# Tuning a nanobody against an archaeal rRNA methyltransferase

The target was an archaeal protein, probable ribosomal RNA small subunit methyltransferase A.

Target sequence: MLRDELLAIFERYDIHPRKRMSQSFLVDERVIEKEVDYAEVDGKEVLEIGPGVGFLTRALAERAGKVVAVEKDGRLARLLQDSMPESVEVIEADFLKYNVKKAEVIVSNVPYSISSPLLFKIAEMDFERAVLCFQEEFARRMVAKSGSSEYSRLSVMSQLSFEPRILQKVSRGCFFPVPRVDSALVLLKPKGKKVDELSGRLINFIFQHRNRTVRSALVSSSRNLGIEKRELMQLAEQLPFRERRVISLTLEEIMELVGKKELRGKL

Starting nanobody, numbered sequentially along the chain: QVQLVESGGGLVRTGGSLRLSCAASGSILSRNFVKWYRQAPGLQREWIATISSRGLVIYASSVEGRFTGSRENEETVYLYLNNLEPEDTAVYYCEVRDRRTKQDYWGQGTQVTVSS

Modelled complex:
């Protein structure tokens, strides 16, 4: 019955979700309860990103010690302020620009358009545990292993920063309006390591050519690197894995590759 | 053990008014969102209002403008039923979900009968 309540809120606050905007709200009580259970929030301070109308927020507030809810939409922020208990601090802000360094637990039903920047922002934070709802394809790329067709820059970067784990699938029918794709709940725990800026750039460039050999991907990155193709051809002869396809490299092999002085010294 | 008790139902003529109460000892009502439902014979239970922890009320379209929810104190909430119609005849329930124990607490219900 959360759908009926959601519709009443939309009418009261003059909110008109449109299919083109792809704004969907989780309206399934069982999924909300599972998300709260997975997040292990009892007595904790919880950062909730994008609470929407607050169905997850109210569930968090009943078990958490405190909830800090960051909501960009002013109408939704006002709804939350007027309806949530005092243990919920509502902050009207764009999370991507909100200055926060740490949290105990992070929970979010992530808007599709900000999945990557949100993920990379929380990688810079200190936290114990995060449970996030992503589009299923995005979640599968986060956990993908080397060699699979879904293995990508997102796979490498997320697994260098965290131990991502898909907890469960969330059917598109659990949302209103019904989105075009299913979602998944993903657990993140930080590894304590940060990927340095140069390594991150190198990974980004070579994964644009992930079906090519390391040699070919490096040469194809000439414009991005600002190095002539001939020089990159010569450099590639000094690098490990030069005949391996980028998509076949494990995290350890990628870090060995991008850590080579011969490569880093040219940049 | 938490018990929710509804009261205030009765027989009333079309156009009449009633005040329903939902009571529980302790802080279960004040800490939680309180929902009102109704169920006419042979029909599914219908959500009609949610009273937030801070007292904001969201109403179903079928009752908006005629029904008013409010909090009296930590142990009591009200639902004022105005301009009642025969279609409002139902058993009215209050509900609280305790998410720590995943327990739904329902009252026994209070009968509202609206005569022509």
């Amino acid at each position: 019955m959360l759908r009926d309540e959601l519709l009443a809120i939309f009418e009261r606050y003059d909110i008109h979700p449109r299919k083109r905007m792809s704004q969907s709200f989780l309206v399934d009580e069982r999924v909300i309860e599972k998300e709260v259970d997975y997040a292990e929030v009892d007595g904790k301070e919880v950062l909730e990103i994008g609470p929407g109308v607050g169905f997850l927020t109210r569930a968090l507030a009943e078990r958490a010690g405190k909830v800090v809810a960051v909501e960009k939409d002013g109408r939704l922020a006002r709804l939350l302020q007027d309806s949530m208990p005092e243990s919920v601090e509502v902050i009207e802000a764009d999370f991507l620009k909100y200055n926060v360094k740490k949290a105990e637990v992070i929970v979010s039903n992530v808007p599709y358009s900000i999945s990557s920047p949100l993920l990379f922002k929380i990688a810079e934070m200190d936290f114990e545990r995060a449970v996030l709802c992503f589009q299923e394809e995005f979640a599968r790329r986060m956990v993908a292993k080397s060699g699979s067709s879904e293995y990508s820059r997102l796979s490498v970067m997320s697994q260098l920063s965290f131990e991502p784990r898909i907890l469960q699938k969330v059917s598109r029918g659990c949302f209103f309006p019904v989105p075009r794709v299913d979602s998944a709940l993903v657990l993140l725990k930080p590894k304590g390591k940060k990927v340095d800026e140069l390594s991150g750039r190198l990974i980004n460039f070579i994964f644009q050519h992930r079906n090519r050999t390391v040699r070919s991907a490096l040469v194809s990155s000439s414009r991005n690197l600002g190095i002539e193709k001939r020089e990159l051809m010569q450099l590639a002869e000094q690098l490990p894995f030069r005949e391996r396809r980028v998509i076949s490299l494990t995290l350890e092999e990628i870090m060995e590759l991008v850590g080579k002085k011969e490569l880093r010294g040219k940049l | 053990q938490v018990q929710l008790v509804e009261s205030g139902g009765g027989l009333v003529r079309t156009g009449g008014s009633l005040r329903l109460s939902c009571a529980a000892s302790g802080s279960i009502l004040s800490r939680n969102f309180v929902k009102w439902y109704r169920q006419a014979p042979g029909l599914q239970r219908e959500w009609i209002a949610t009273i937030s922890s801070r007292g904001l009320v969201i109403y179903a379209s079928s009752v908006e403008g005629r029904f008013t929810g409010s909090r009296e104190n930590e142990e009591t909430v009200y639902l004022y039923l105005n301009n009642l119609e025969p279609e409002d005849t139902a058993v009215y329930y209050c509900e609280v979900r305790d998410r720590r124990t995943k327990q739904d607490y329902w009252g026994q219900g209070t009968q509202v009968t609206v005569s022509s």

Nothing was measured in a lab: every structure and every outcome here is a computed prediction.

## 1. Candidate K35R

Here's what K35R did to this binder: it sharply lowered predicted affinity. In the starting design, our first baseline, CDR1's Lys35 formed salt bridges with the target's Glu5 and Glu29, close to the target's positively charged Arg58. With arginine there, the model could not place the nanobody reliably. The charge was the same, so the bulkier guanidinium group may have fitted poorly beside Arg58.

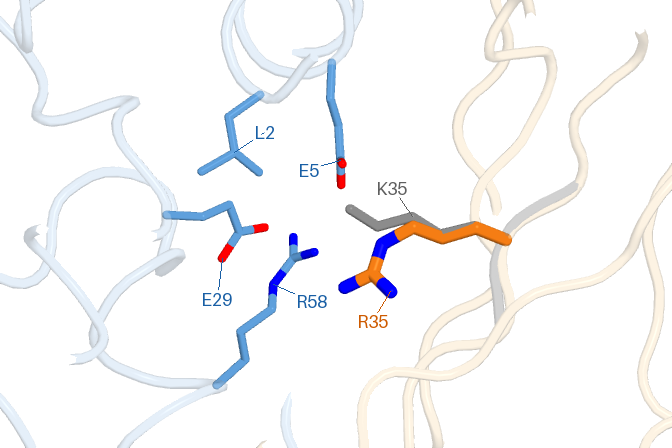
K35R overlaid on the baseline pose near target Glu5, Glu29 and Arg58, with the old side chain gray, the new one orange and target residues blue. Dashes in these pictures mark polar contacts in a single prediction; the discussion ignores those that don't recur across predictions.

## 2. Candidate R54I + R97K

Modelling R54I with R97K suggested much poorer binding. In CDR2, Arg54 had rested against target Asp82, Ser83 and Met84 and hydrogen-bonded to the Met84 backbone. In CDR3, Arg97 had formed a salt bridge with target Glu33. Isoleucine has no side-chain hydrogen-bond donor and lysine has a shorter reach, so either could have contributed. No trustworthy complex emerged.

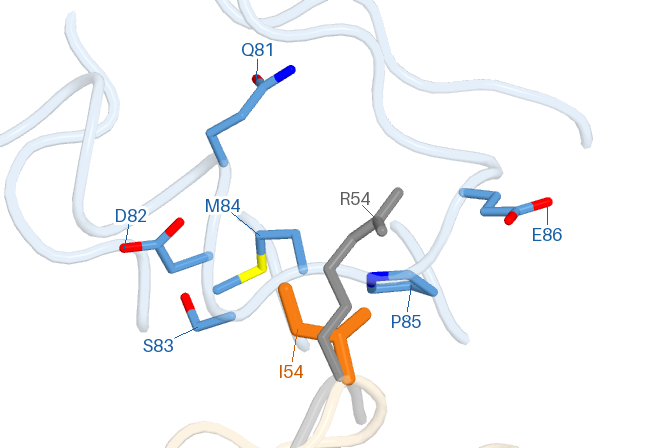
R54I overlaid on the baseline pose, beside target residues Gln81 to Glu86.

## 3. Candidate L56F + R99K

Per the model, L56F with R99K probably impaired recognition of the target. CDR2's Leu56 had leaned on target Asp82, and phenylalanine extended that contact to Arg12, Leu79 and Ser83.

In CDR3, Lys99 kept arginine's salt bridge to target Glu29 and its contacts with Ala59 and Glu62, but lost the Glu33 bridge and a backbone hydrogen bond to Glu62. The binder's Lys35 also lost its bridge to Glu5. These polar losses may have outweighed the extra packing, though neither substitution could be blamed individually.

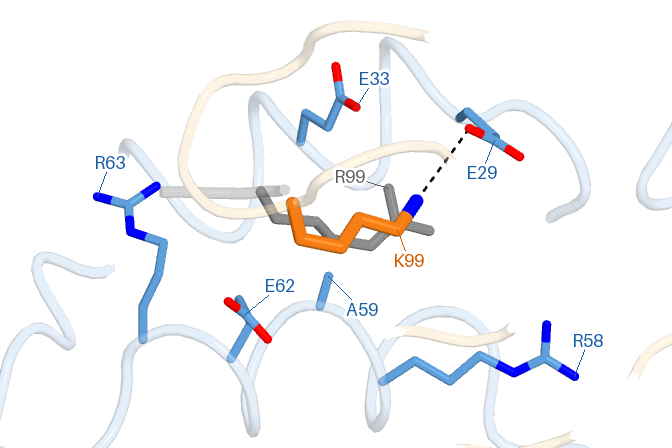
R99K among target Glu29, Glu33, Arg58, Ala59, Glu62 and Arg63.

## 4. Candidate V57Y + K102N

Together, V57Y and K102N seemed to diminish predicted affinity severely. CDR2's Val57 had hydrogen-bonded to target Arg12 through its backbone, and CDR3's Lys102 had paired with target Asp37. Neutral asparagine cannot form that salt bridge, and a bulky tyrosine might have disturbed the neighbouring backbone. The resulting pose was too uncertain to show which mattered.

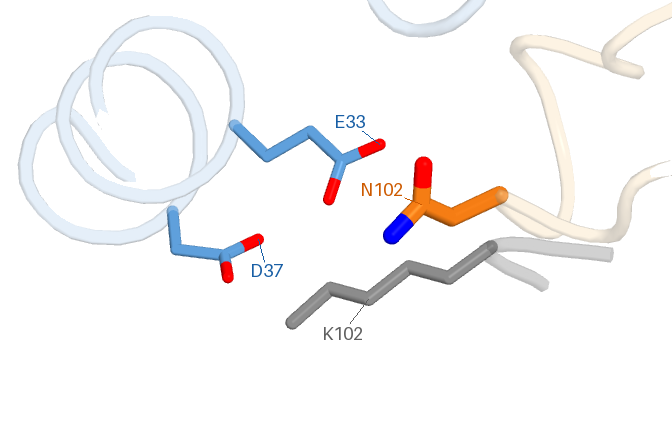
K102N overlaid on the baseline pose, near target Glu33 and Asp37.

## 5. Candidate F33Y

My reading of the prediction was that F33Y greatly weakened binding. Phe33, in CDR1, had nestled against target Arg58, Ser83 and Met84. Tyrosine adds only a hydroxyl, yet the model no longer found a convincing pose. Perhaps the ring's tip had neither room nor a partner for a polar group.

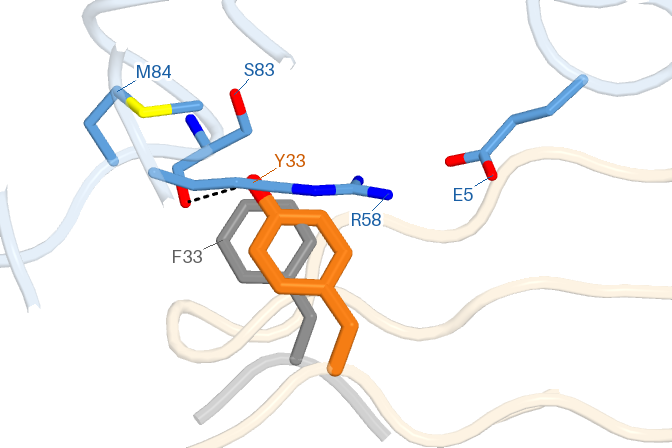
F33Y with target Glu5, Arg58, Ser83 and Met84.

## 6. Candidate R54S

Against the baseline, R54S likely lost on predicted binding, by a wide margin. Serine is probably too short to reproduce arginine's contact with target Asp82 through Met84, or its hydrogen bond to the Met84 backbone. The docking became unreliable, and this time the change at binder position 54 was enough by itself.

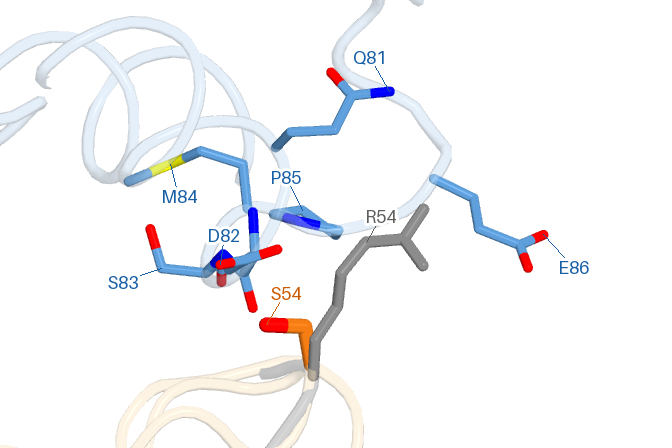
R54S overlaid on the baseline pose, beside target residues Gln81 to Glu86.

## 7. Candidate R97H

R97H cut predicted affinity steeply. The binder's Arg97 had reached target Glu33 with a long, positively charged side chain, whereas histidine is shorter and mostly neutral at physiological pH. Loss of the salt bridge was a plausible cause, although the model offered no dependable structure to check.

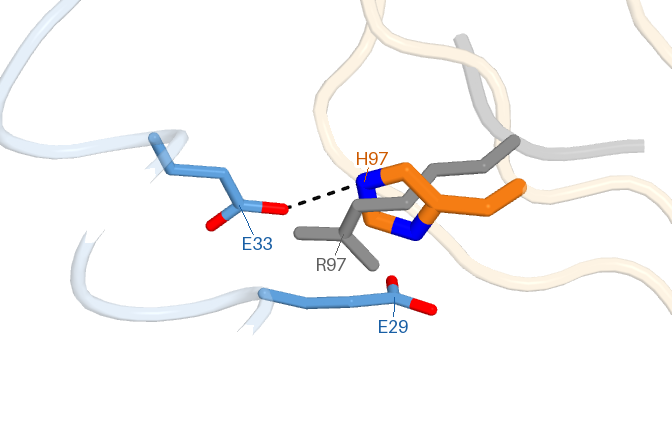
R97H near target Glu29 and Glu33.

## 8. Candidate S52D

The calculation for S52D suggested far poorer binding, with no well-defined complex. CDR2's Ser52 had sat against target Ser83. Aspartate would bring a negative charge near the target's Asp82 and Glu5, so repulsion or the cost of burying a carboxylate may have been responsible.

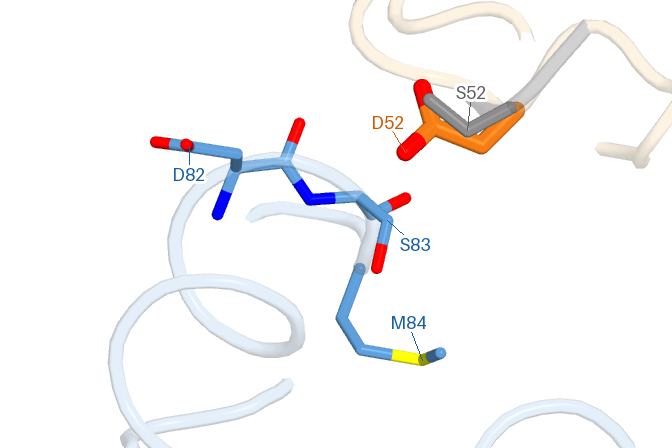
S52D overlaid on the baseline pose, next to target Asp82, Ser83 and Met84.

## 9. Candidate S53G + L56V

According to the model, S53G with L56V probably did serious harm to recognition. In CDR2, Ser53 had only grazed target Ser83 and Pro85, while Leu56 lay against Asp82. Glycine could have loosened the loop, and valine could have fallen short of the target. The placement was too doubtful to separate these ideas.

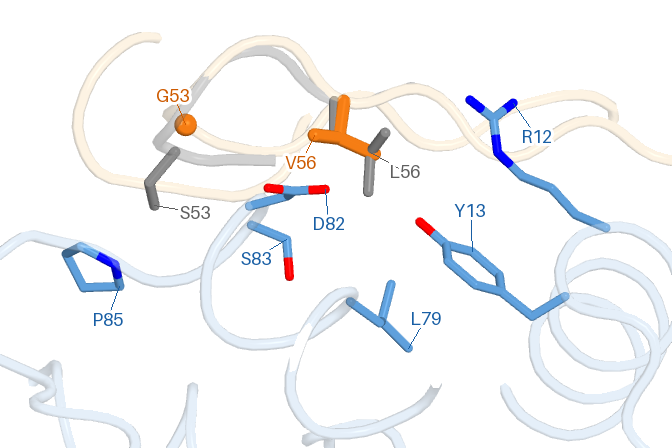
S53G and L56V with target Arg12, Tyr13, Leu79, Asp82, Ser83 and Pro85.

## 10. Candidate R97Y

R97Y appeared to reduce modelled affinity drastically. Tyrosine can donate a hydrogen bond but cannot replace the binder's salt bridge to target Glu33, and again no credible pose came back. With histidine, and lysine in a paired substitution, also faring badly, position 97 seemed to prefer arginine's combination of charge and reach.

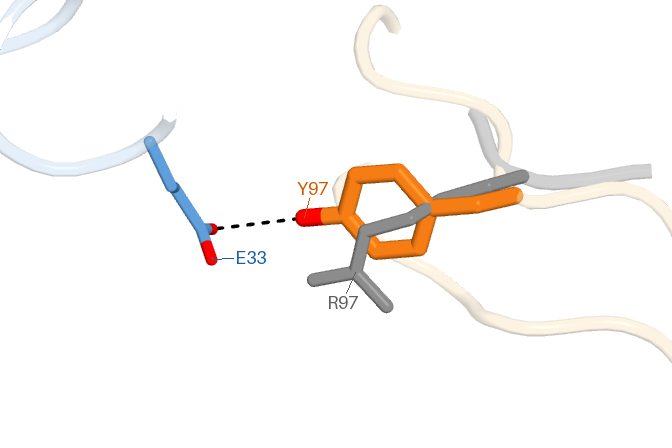
R97Y beside target Glu33.

## 11. Candidate S52Y

I took the prediction for S52Y to mean stronger binding. Like serine, the binder's Tyr52 contacted target Ser83, but it also hydrogen-bonded to Glu5 and Arg58. A long, neutral side chain whose hydroxyl can both donate and accept plausibly suited this mixed-charge spot in a way aspartate had not.

Some packing was given up: the binder's Phe33 and Arg54 eased away from Ser83, and Leu56 from Asp82. S52Y joined the baseline.

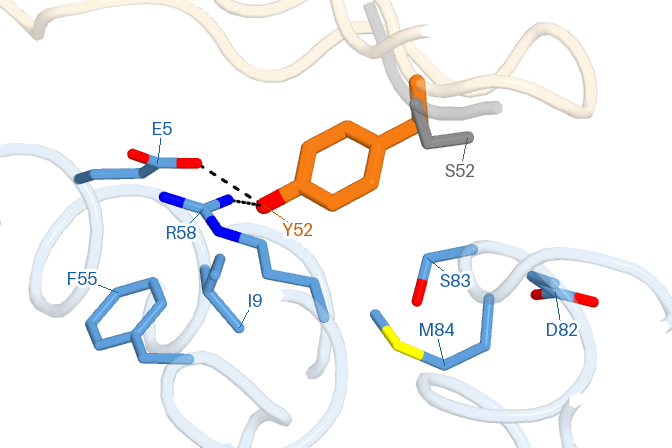
S52Y among target Glu5, Ile9, Phe55, Arg58, Asp82, Ser83 and Met84.

## 12. Candidate L56F

Compared with the Tyr52 baseline, L56F likely won on predicted binding, by a wide margin. The binder's Leu56 had been only skimming target Arg12, Tyr13, Leu79, Asp82 and Ser83. Phenylalanine settled against all but Tyr13, suggesting that its broad ring filled space leucine left open. Elsewhere, binder Tyr52 gained contact with target Met84, Ile58 with Glu5, and Lys102 with Glu33.

L56F was carried forward. This cast suspicion on R99K in candidate 3, although that design had also lacked Tyr52.

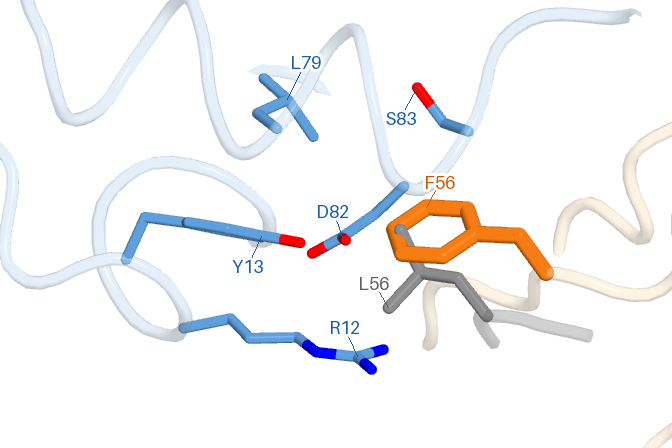
L56F with target Arg12, Tyr13, Leu79, Asp82 and Ser83.

## 13. Candidate K102T

Here's what K102T did: it lowered predicted affinity. Threonine kept the binder's contact with target Glu33 but lost the salt bridge to Asp37. This single substitution pointed to the value of a long, positive side chain at 102, consistent with the earlier asparagine candidate. Lys102 stayed.

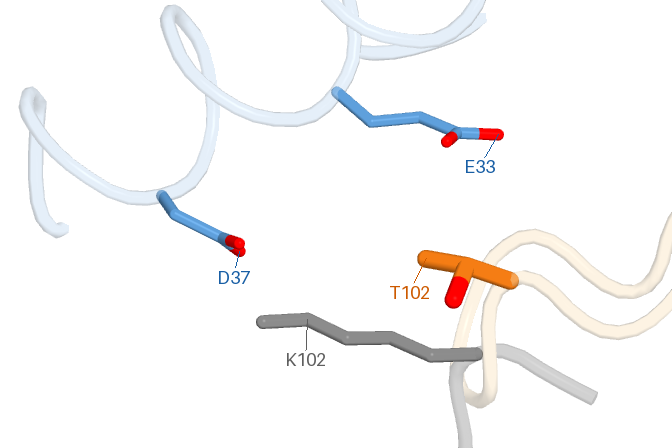
K102T near target Glu33 and Asp37.

## 14. Candidate N32F + S53T

Modelling N32F with S53T suggested better binding. Before and after, CDR1 position 32 only brushed target Glu62, and CDR2 position 53 only brushed Pro85, so their own contacts did not explain the gain. The binder's Arg99 did recover its backbone hydrogen bond to Glu62, perhaps through a small shift in the loops. Both substitutions entered the baseline, with no way to divide the credit.

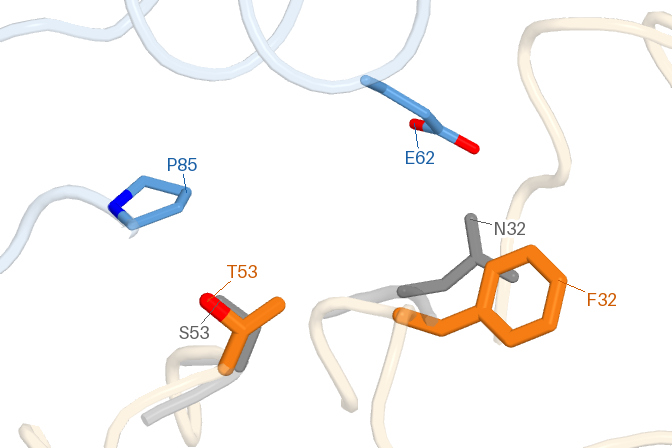
N32F and S53T with target Glu62 and Pro85.

## 15. Candidate F32T + R54L

Per the model, F32T with R54L probably impaired recognition badly. Binder position 32 remained at the fringe of target Glu62. Leu54 kept arginine's contact with Pro85 but lost its hydrogen bonds to the Gln81 and Met84 backbone.

The binder's Arg99 gained a salt bridge to target Glu33 while losing its backbone bond to Glu62. The bonds lost at position 54 were a plausible cause, given R54S, but F32T could also have contributed. Neither substitution was kept.

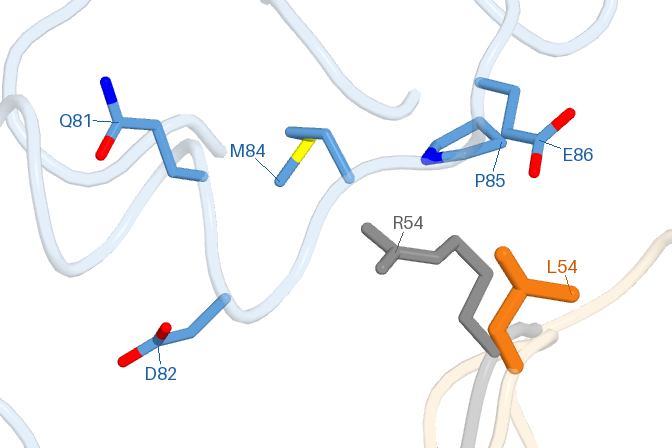
R54L beside target Gln81, Asp82, Met84, Pro85 and Glu86.

## What this target wants from a binder

The best design was candidate 14, carrying N32F, S52Y, S53T and L56F. It had a confidently modelled interface and far better predicted binding than the start.

Final sequence: QVQLVESGGGLVRTGGSLRLSCAASGSILSRFFVKWYRQAPGLQREWIATIYTRGFVIYASSVEGRFTGSRENEETVYLYLNNLEPEDTAVYYCEVRDRRTKQDYWGQGTQVTVSS

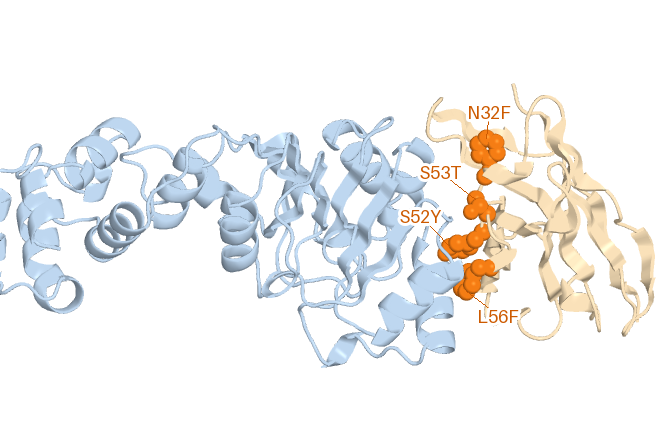
The final complex, with the target pale blue, the binder pale orange and side chains that differ from the start as orange spheres.

The predictions favored aromatics in CDR2: Tyr52 to hydrogen-bond with target Glu5 and Arg58, and Phe56 to cover Arg12, Tyr13, Leu79, Asp82 and Ser83. They also favored Arg54, a long donor reaching the target backbone at Gln81 and Met84, and Phe33 against Arg58. Phe32 and Thr53 were supported only as a pair.

Along the target's acidic surface, they favored positive side chains: Lys35 for Glu29, Arg97 for Glu33, Lys102 for Asp37 and, less certainly, Arg99 for Glu29 and Glu62. The binder's Trp47, Thr50 and Ile58 contacted the target's N-terminal helix but were never varied.

The predictions argued against an acid at binder position 52, shortening Arg54, or removing the charge at 97 or 102. Even conservative substitutions needed caution, since K35R and F33Y each brought a large predicted loss.